A nanobody against a Bacillus copper-binding helical bundle

The surface this nanobody covered was a largely helical face of a four-helix bundle copper-binding protein from Bacillus, where small and nonpolar side chains lay between charged ones. All structures and outcomes here were computed, so statements about binding are predictions with no measured affinities behind them.

Target: MEEDAGMMAECIRLDRECAEMCGFALQAMTRNSPYAEDICQLCAKVCEACGNECSLHKHDHCQLCAESCFACAEAFRKIAS

Starting nanobody: QVQLVESGGGVVQAGGSLRLSCAASGSISSLLLLAWYRQAPGNVRRLVAAILVPNGKTNYEDSVRGRFTISRDNAENTVSLQMNSLKPEDTAIYYCNVFARLLSTGGYGMSWGQGTQVTVSS

Predicted starting complex, target first:
Amino acid sequence: MEEDAGMMAECIRLDRECAEMCGFALQAMTRNSPYAEDICQLCAKVCEACGNECSLHKHDHCQLCAESCFACAEAFRKIAS
Amino acid sequence: QVQLVESGGGVVQAGGSLRLSCAASGSISSLLLLAWYRQAPGNVRRLVAAILVPNGKTNYEDSVRGRFTISRDNAENTVSLQMNSLKPEDTAIYYCNVFARLLSTGGYGMSWGQGTQVTVSS
Repeated sequence: MEEDAGMMAECIRLDRECAEMCGFALQAMTRNSPYAEDICQLCAKVCEACGNECSLHKHDHCQLCAESCFACAEAFRKIAS
Repeated sequence: QVQLVESGGGVVQAGGSLRLSCAASGSISSLLLLAWYRQAPGNVRRLVAAILVPNGKTNYEDSVRGRFTISRDNAENTVSLQMNSLKPEDTAIYYCNVFARLLSTGGYGMSWGQGTQVTVSS
């Protein structure tokens, strides 16, 4: 059972959490951190999980959030390599 | 938030070239990532090229490596995609994507352009 207002808030929260992880990972890559690959892989997993959750909801905002999260996951996997 | 303006799309014959451009504006503290994605009919949006702004490192989808070049104007918040040796399979809507730290919140944000159509005829 889904609550529209609760789902919108959760998608917004997940989108923000994904964005913060992406920022951290990008800065780690910029510094050539020995942990950059691990951080990027975790970031990709977080973004994929966020995208999967948002994609379950028909709201346009949630579908847009899902697209952005999946795009982030793809980018981090490719850029880290 | 960041506003993105894309340009440069159009129709071109196979073997031809196009240059896409994207200008970012808004309350940006620092740019971290500039990228181009594309979406062909019936497919998901996929990364084409990206540039990590602070150190200039680039990455390309395998099918465009050697044909496409992503670049940034250092004096402007503008990213470009030079597309050479275009093939019909490059036909797609191309989206500019920016990931930046925002002045207004101090946090990070991702923004998308509205897309520009590239059509490559055989």

Numbering runs sequentially along each chain and follows no antibody scheme. In the starting model, the nanobody's L32, L33, L52 and F99 gathered around the target's L26. CDR3 covered target residues A19 to G23 and reached S68 and C72, while CDR2 extended to T30 and K78. The framework also took part: Y37, L47 and W112 lay along the target helix running from S68 to K78, and R45 formed a salt bridge with target E67. Each variant was made from the best design so far, the working design, and compared with it. Every swap was in the nanobody.

1. F99Y added a hydroxyl to the CDR3 ring that rested on the target's A19, C22, G23 and L26. The model said this weakened the interface, and the starting design was retained. The variant could not be placed with confidence, so its contacts are unknown. A hydroxyl may have been costly to bury against such a nonpolar patch.

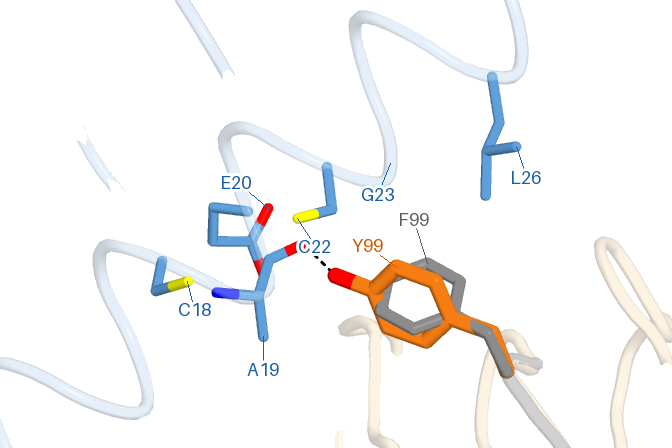
F99Y beside target A19, C22, G23 and L26, with the old side chain gray, the new one orange and the target's residues blue. Here and below, any dashes link polar atoms that lie close in one sampled model; some don't hold up in repeat predictions, and the text doesn't count them.

2. N59D replaced a CDR2 amide that lay against target K78 and hydrogen-bonded to its backbone. It left the nanobody a weaker predicted binder and was dropped. Again no reliable pose emerged. An acid beside a lysine looks attractive, but aspartate cannot donate a hydrogen bond to a backbone carbonyl, which was probably the asparagine's job.

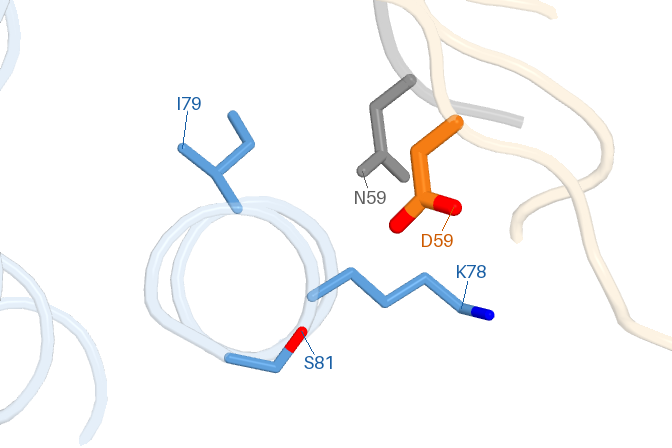
N59D with target K78, I79 and S81.

3. T58S removed a methyl group from a CDR2 residue with no consistent target contact. Following the swap, the complex showed improved predicted binding, and this became the working design. The serine only grazed target I79, but its neighbors gained hydrogen bonds, K57 to the backbone of I79 and N59 to target S81. Losing the branched side chain may have let this stretch settle against the end of the target helix.

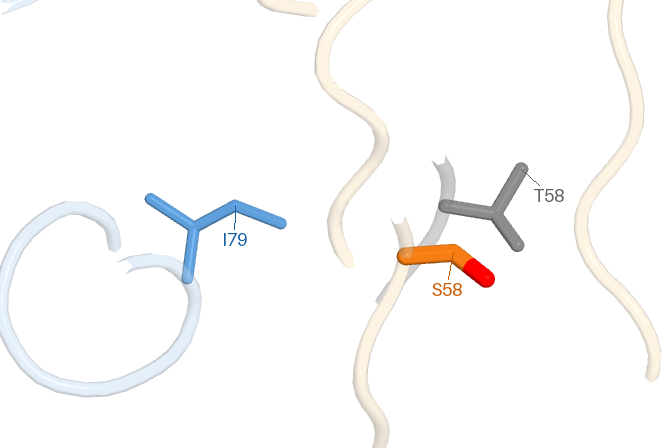
T58S with target I79.

4. K57S+Y108Q altered two loops. K57 had lain against target I79 and bonded to its backbone, while Y108 had covered target E20 and G23 and hydrogen-bonded to Q27. Introducing the pair decreased the predicted affinity, and neither was kept. The nanobody adopted a different pose, with S57 brushing target L26 and Q108 bonding to target E74. The old side chains may have helped fix the orientation, though their effects could not be separated.

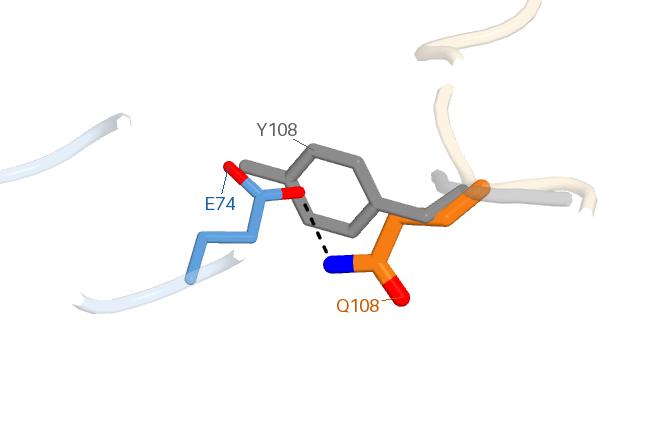
Y108Q with target E74, the earlier binder superimposed on the variant's pose.

5. I51W put a large indole in place of a CDR2 side chain that just reached target I79. In this binder it reduced predicted binding and was discarded. The tryptophan found no lasting contact, and N59 lost its bond to target S81, although the nanobody's D62 gained a salt bridge with target K78. Position 51 usually faces into a nanobody's core, so the bulk may have disturbed the loop from behind.

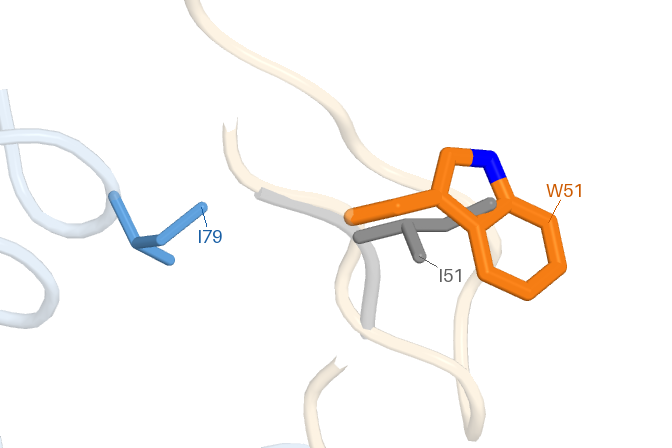
I51W with target I79.

6. I51F tried a smaller aromatic at the same spot on the fringe of target I79. This too was predicted to weaken the interaction, so isoleucine stayed. The ring made no regular contact with the target. The nanobody's L52 now reached I79, but L47 left target A75 and Y60 lost a backbone hydrogen bond to target K78, again suggesting an indirect effect on neighboring residues.

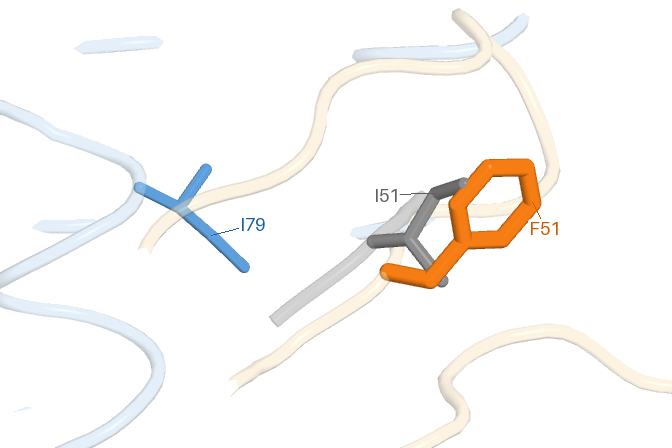
I51F with target I79.

7. L33F+P54L enlarged a CDR1 leucine that sat on target L26 and F76, and replaced a CDR2 proline that sat on target T30. The model gave a weaker interface, and the pair was set aside. F33 touched L26, A75 and I79 but not F76, and L54 still met T30. Meanwhile the hydrogen bonds from the nanobody's K57 to I79, N59 to S81 and Y60 to K78 disappeared. Either the bulkier ring or the loss of proline's rigidity could have shifted CDR2.

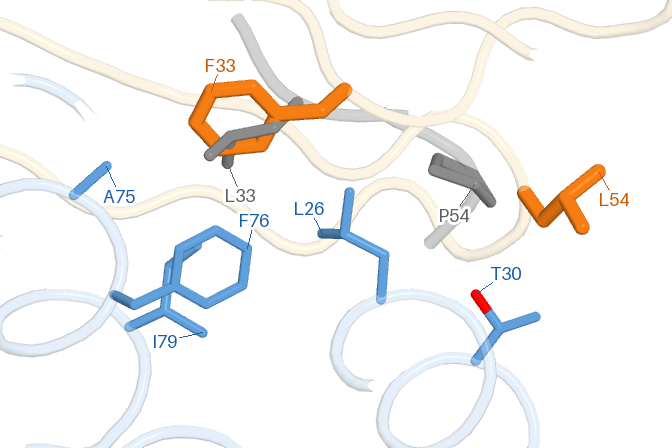
L33F+P54L with target L26, T30, A75, F76 and I79.

8. G106S gave a side chain to a CDR3 glycine that stood clear of the target. It left the nanobody about as good a predicted binder, and the working design did not change. The serine also stayed off the target, so it presumably had little to gain or disrupt.

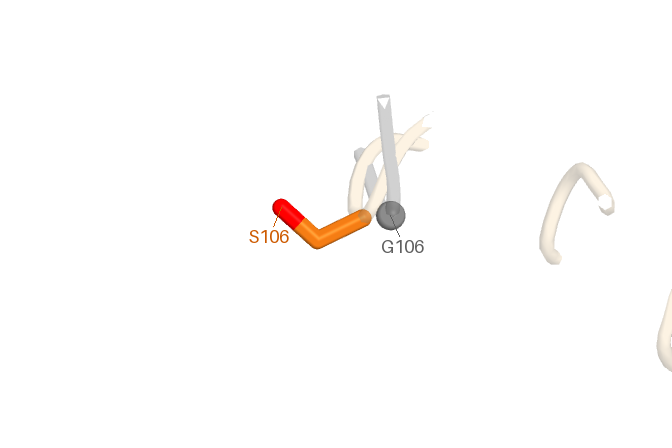
G106S, with no target residue near enough to be drawn.

9. A50P+L52Y changed two CDR2 residues, an alanine that grazed target I79 and a leucine that rested on target M29. The complex showed improved binding in the prediction, and the pair was carried forward. P50 fitted against K78 and I79, while Y52 covered L26 and M29 and hydrogen-bonded to both the side chain and backbone of T30. The added contact apparently outweighed the loss of the nanobody's Y60 bond to K78, but neither swap can be credited alone.

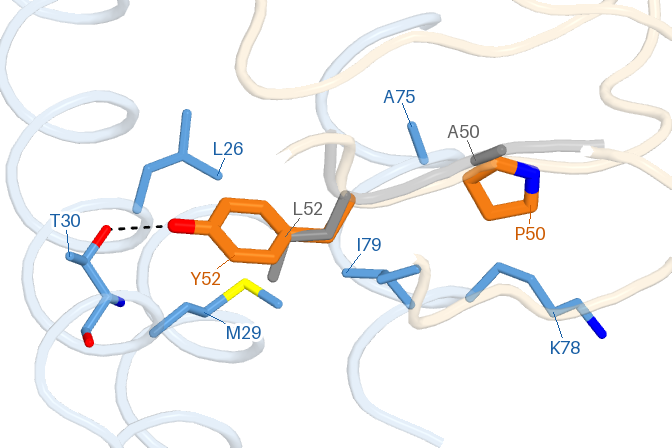
A50P+L52Y with target L26, M29, T30, A75, K78 and I79.

10. L33K brought a positive charge to the leucine position facing target L26 and F76. Introducing it sharply decreased the predicted affinity, and it was dropped. The model found no convincing arrangement for the complex. The likely cause was the cost of stripping water from a lysine and burying it among hydrophobic side chains.

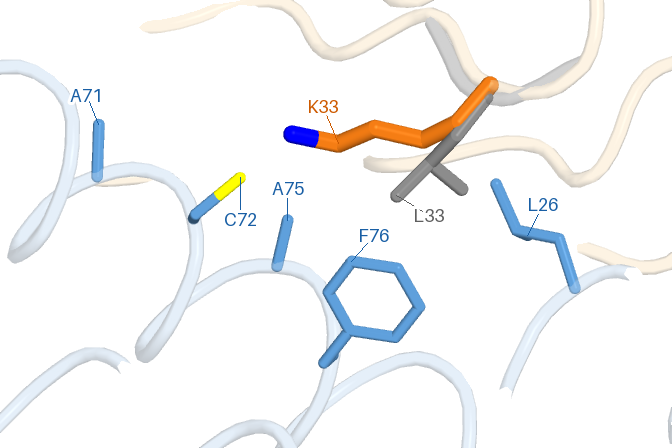
L33K, superimposed on the earlier design's pose, with target L26, A71, C72, A75 and F76.

11. S58N placed an amide where the serine skimmed target I79. In this binder it made little difference to predicted binding, and serine was retained. The asparagine made the same marginal contact. Both residues lack threonine's branch at the beta carbon, which fitted the idea that local backbone shape mattered more here than contact.

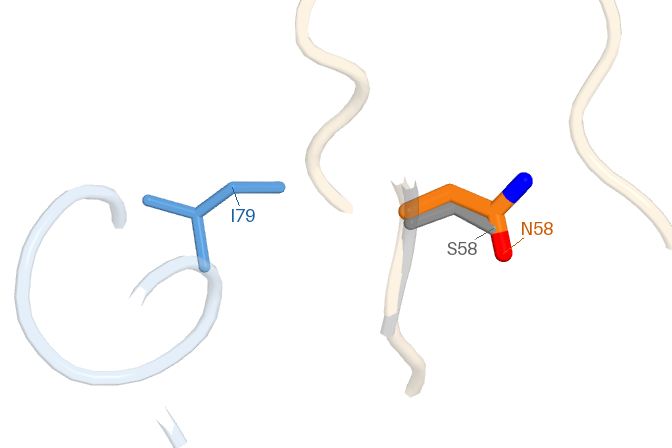
S58N with target I79.

12. L33W offered target L26 and F76 a much larger hydrophobic partner than leucine. It was predicted to weaken the interaction greatly and was not kept. The indole retained those contacts and added A75 and I79. The nanobody's Y60 regained its bond to K78, while K57 lost its bond to the I79 backbone. Touching more of the target did not help, perhaps because the ring was too big to sit comfortably between the helices.

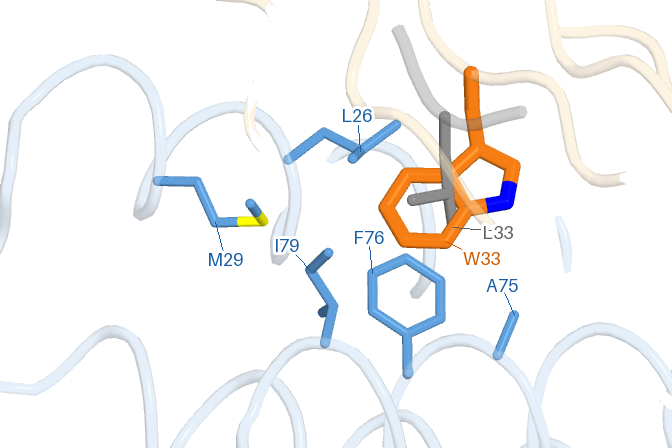
L33W with target L26, M29, A75, F76 and I79.

13. N59Y put an aromatic ring in place of the amide bonded to the backbone of target K78. The model said the interface was much weaker, so asparagine stayed. The tyrosine still leaned on K78 but without the hydrogen bond. Although the nanobody's K57 gained a bond to the S81 backbone, L33 came off target L26, and L47 lost its backbone bond to E74 and its contact with A75. The ring seemed to have loosened the fit well beyond its own site.

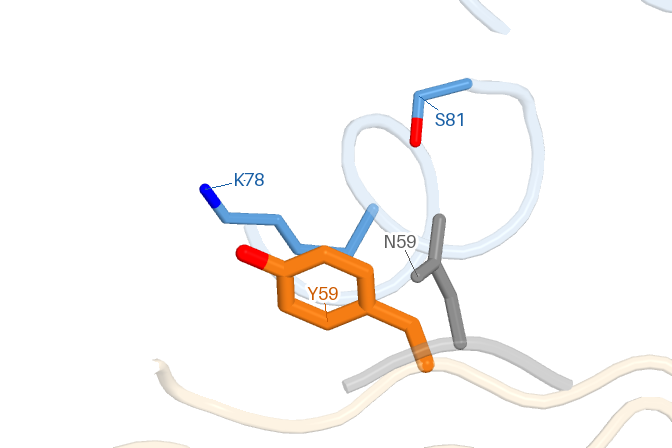
N59Y with target K78 and S81.

14. P50Q exchanged the proline against target K78 and I79 for a flexible polar residue. The result was a roughly equal predicted binder, and proline remained in the working design. Q50 lay on target A75 and bonded to its backbone. The nanobody's Y60 recovered its bond to K78, and L33 and M110 gained contacts, but K57 and N59 lost their bonds to the target backbone and L47 left A75. These gains and losses apparently balanced.

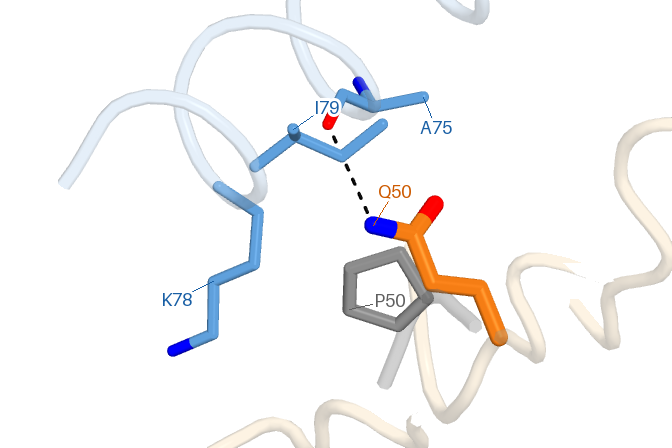
P50Q with target A75, K78 and I79.

15. I51W+N59E replaced both the isoleucine at the edge of target I79 and the asparagine bonded to the K78 backbone. The complex showed impaired predicted binding, and the variant was discarded. W51 again had no stable contact, and E59 lay against K78 with neither a hydrogen bond nor a salt bridge. Since I51W had already fared poorly alone, the glutamate's share was uncertain.

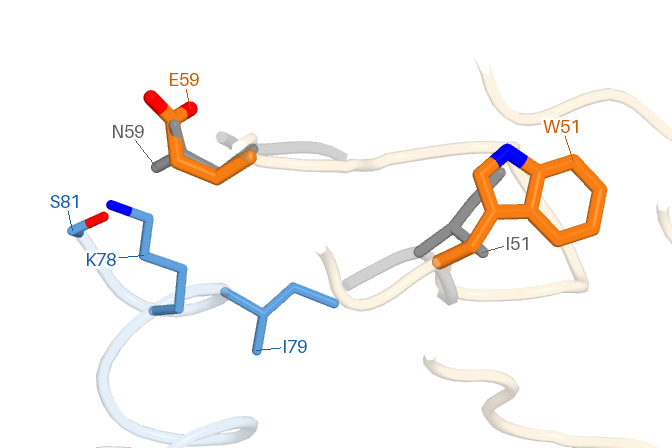
I51W+N59E with target K78, I79 and S81.

16. I51V trimmed one carbon from the side chain that grazed target I79. Even this decreased the predicted affinity, and isoleucine was retained. Valine made the same faint contact, but the nanobody's L47 left target A75 and W112 lost its hydrogen bond to target S68. With larger and smaller residues both faring worse, isoleucine probably supplied the right volume to support the binding surface.

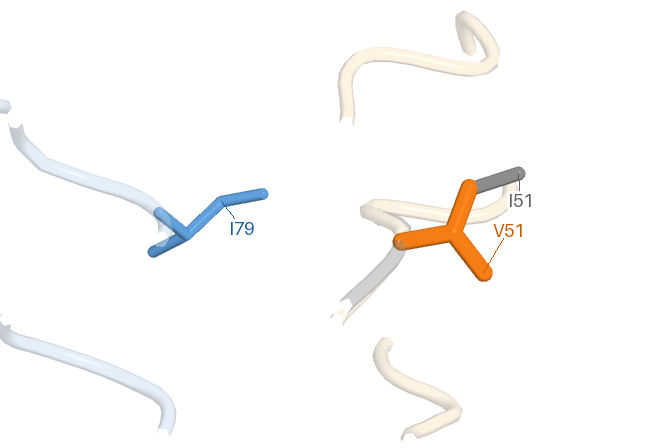
I51V with target I79.

17. Y52V removed the ring that covered target L26 and M29, along with its hydrogen bonding to T30. In this binder the swap boosted predicted binding, giving a new working design. Valine kept L26 and M29 and added I79. The nanobody's N55 gained a bond to the M29 backbone, and K57 lay against M29, though the bonds from K57 to I79 and W112 to S68 were lost. A compact side chain may have let CDR2 close in on the target, which would make the tyrosine's polar contacts dispensable.

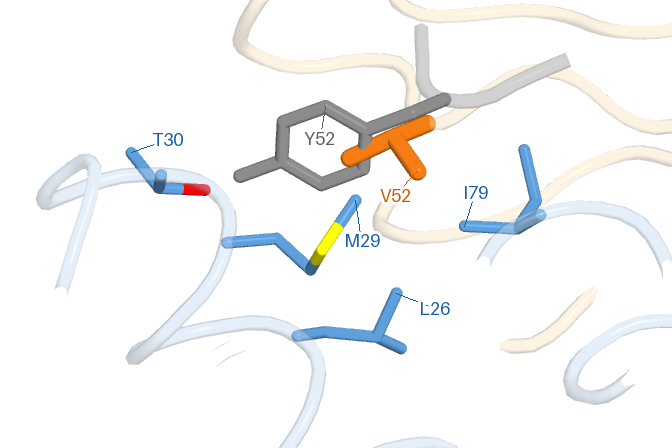
Y52V with target L26, M29, T30 and I79.

18. Y108M substituted a flexible chain for the CDR3 ring spread over target A19, E20 and G23. It was predicted to weaken the interaction and was dropped. Methionine reached A19 and G23 but not E20. A flat ring probably covered this exposed stretch of helix better, with less flexibility to give up on binding.

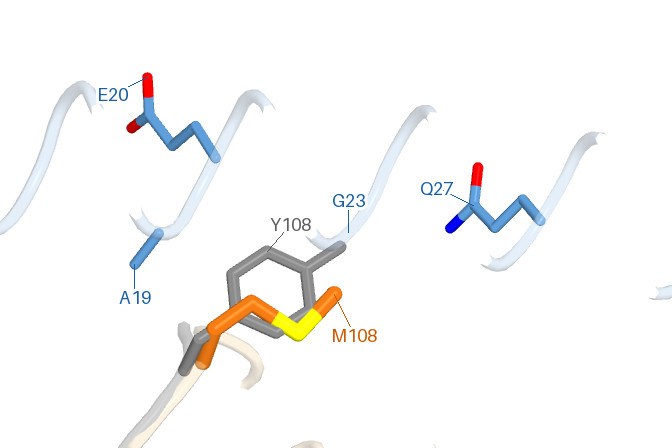
Y108M with target A19, E20, G23 and Q27.

19. P50L+Y108W enlarged the proline, now resting on target A75, K78 and I79, and the tyrosine over target A19, E20 and G23. The model returned a weaker interface, and neither swap was adopted. L50 lost K78, while W108 kept the tyrosine's contacts and added Q27. Gains elsewhere included the salt bridge from the nanobody's D62 to K78 and the W112 bond to S68, but L33 left F76, L47 left A75 and V52 left L26. Loosened central packing may have outweighed those gains, and either swap could have caused it.

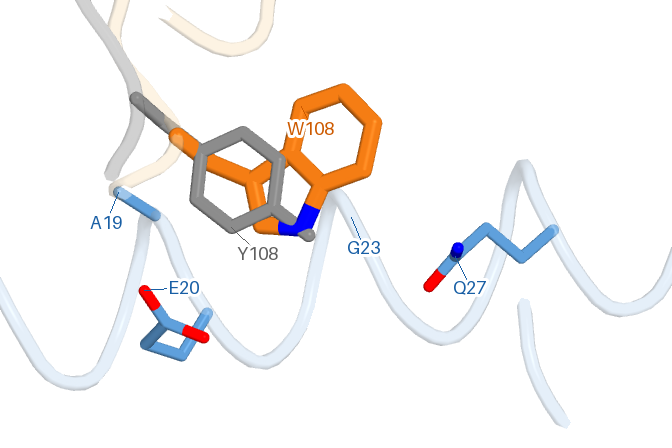
Y108W with target A19, E20, G23 and Q27.

The best design overall was variant 17, which carried A50P+L52V+T58S relative to the start, all in CDR2. It was predicted to bind far better than the starting nanobody, and its interface was modelled with confidence.

Final nanobody: QVQLVESGGGVVQAGGSLRLSCAASGSISSLLLLAWYRQAPGNVRRLVAPIVVPNGKSNYEDSVRGRFTISRDNAENTVSLQMNSLKPEDTAIYYCNVFARLLSTGGYGMSWGQGTQVTVSS

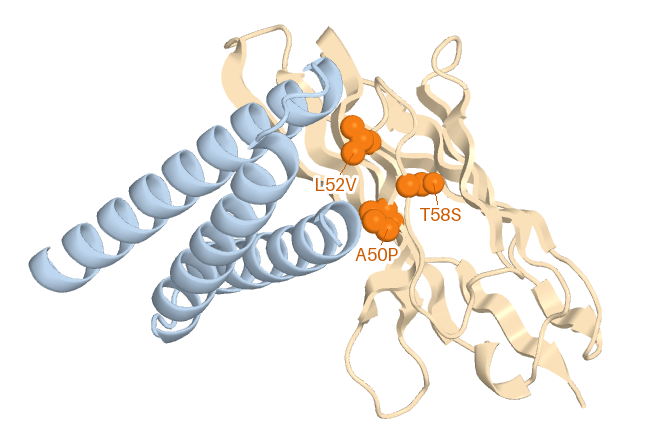
The final complex, with the target pale blue, the nanobody pale orange and the side chains that differ from the start as orange spheres.

For this target, the predictions favored closely fitting hydrophobic side chains over L26, M29, A75, F76 and I79. On the nanobody, that meant leucine at 33 and a compact valine at 52, with proline or glutamine about equally suitable at 50. The target helix around A19 and G23 was best covered by flat rings, phenylalanine at 99 and tyrosine at 108. Near the target's C-terminus, the models preferred asparagine at 59 to bond with the K78 backbone and S81, serine or asparagine at 58, and isoleucine at 51 as likely support. The nanobody's Y37, R45, L47, M110 and W112 held the stretch from target E67 to K78, although they were never varied.

The predictions argued against charge or much extra bulk at 33, a hydroxyl at 99, resizing 51, and an acid or a large ring at 59. Extra hydrogen bonds and salt bridges did not reliably help, and a snug fit across the nonpolar center appeared to matter more.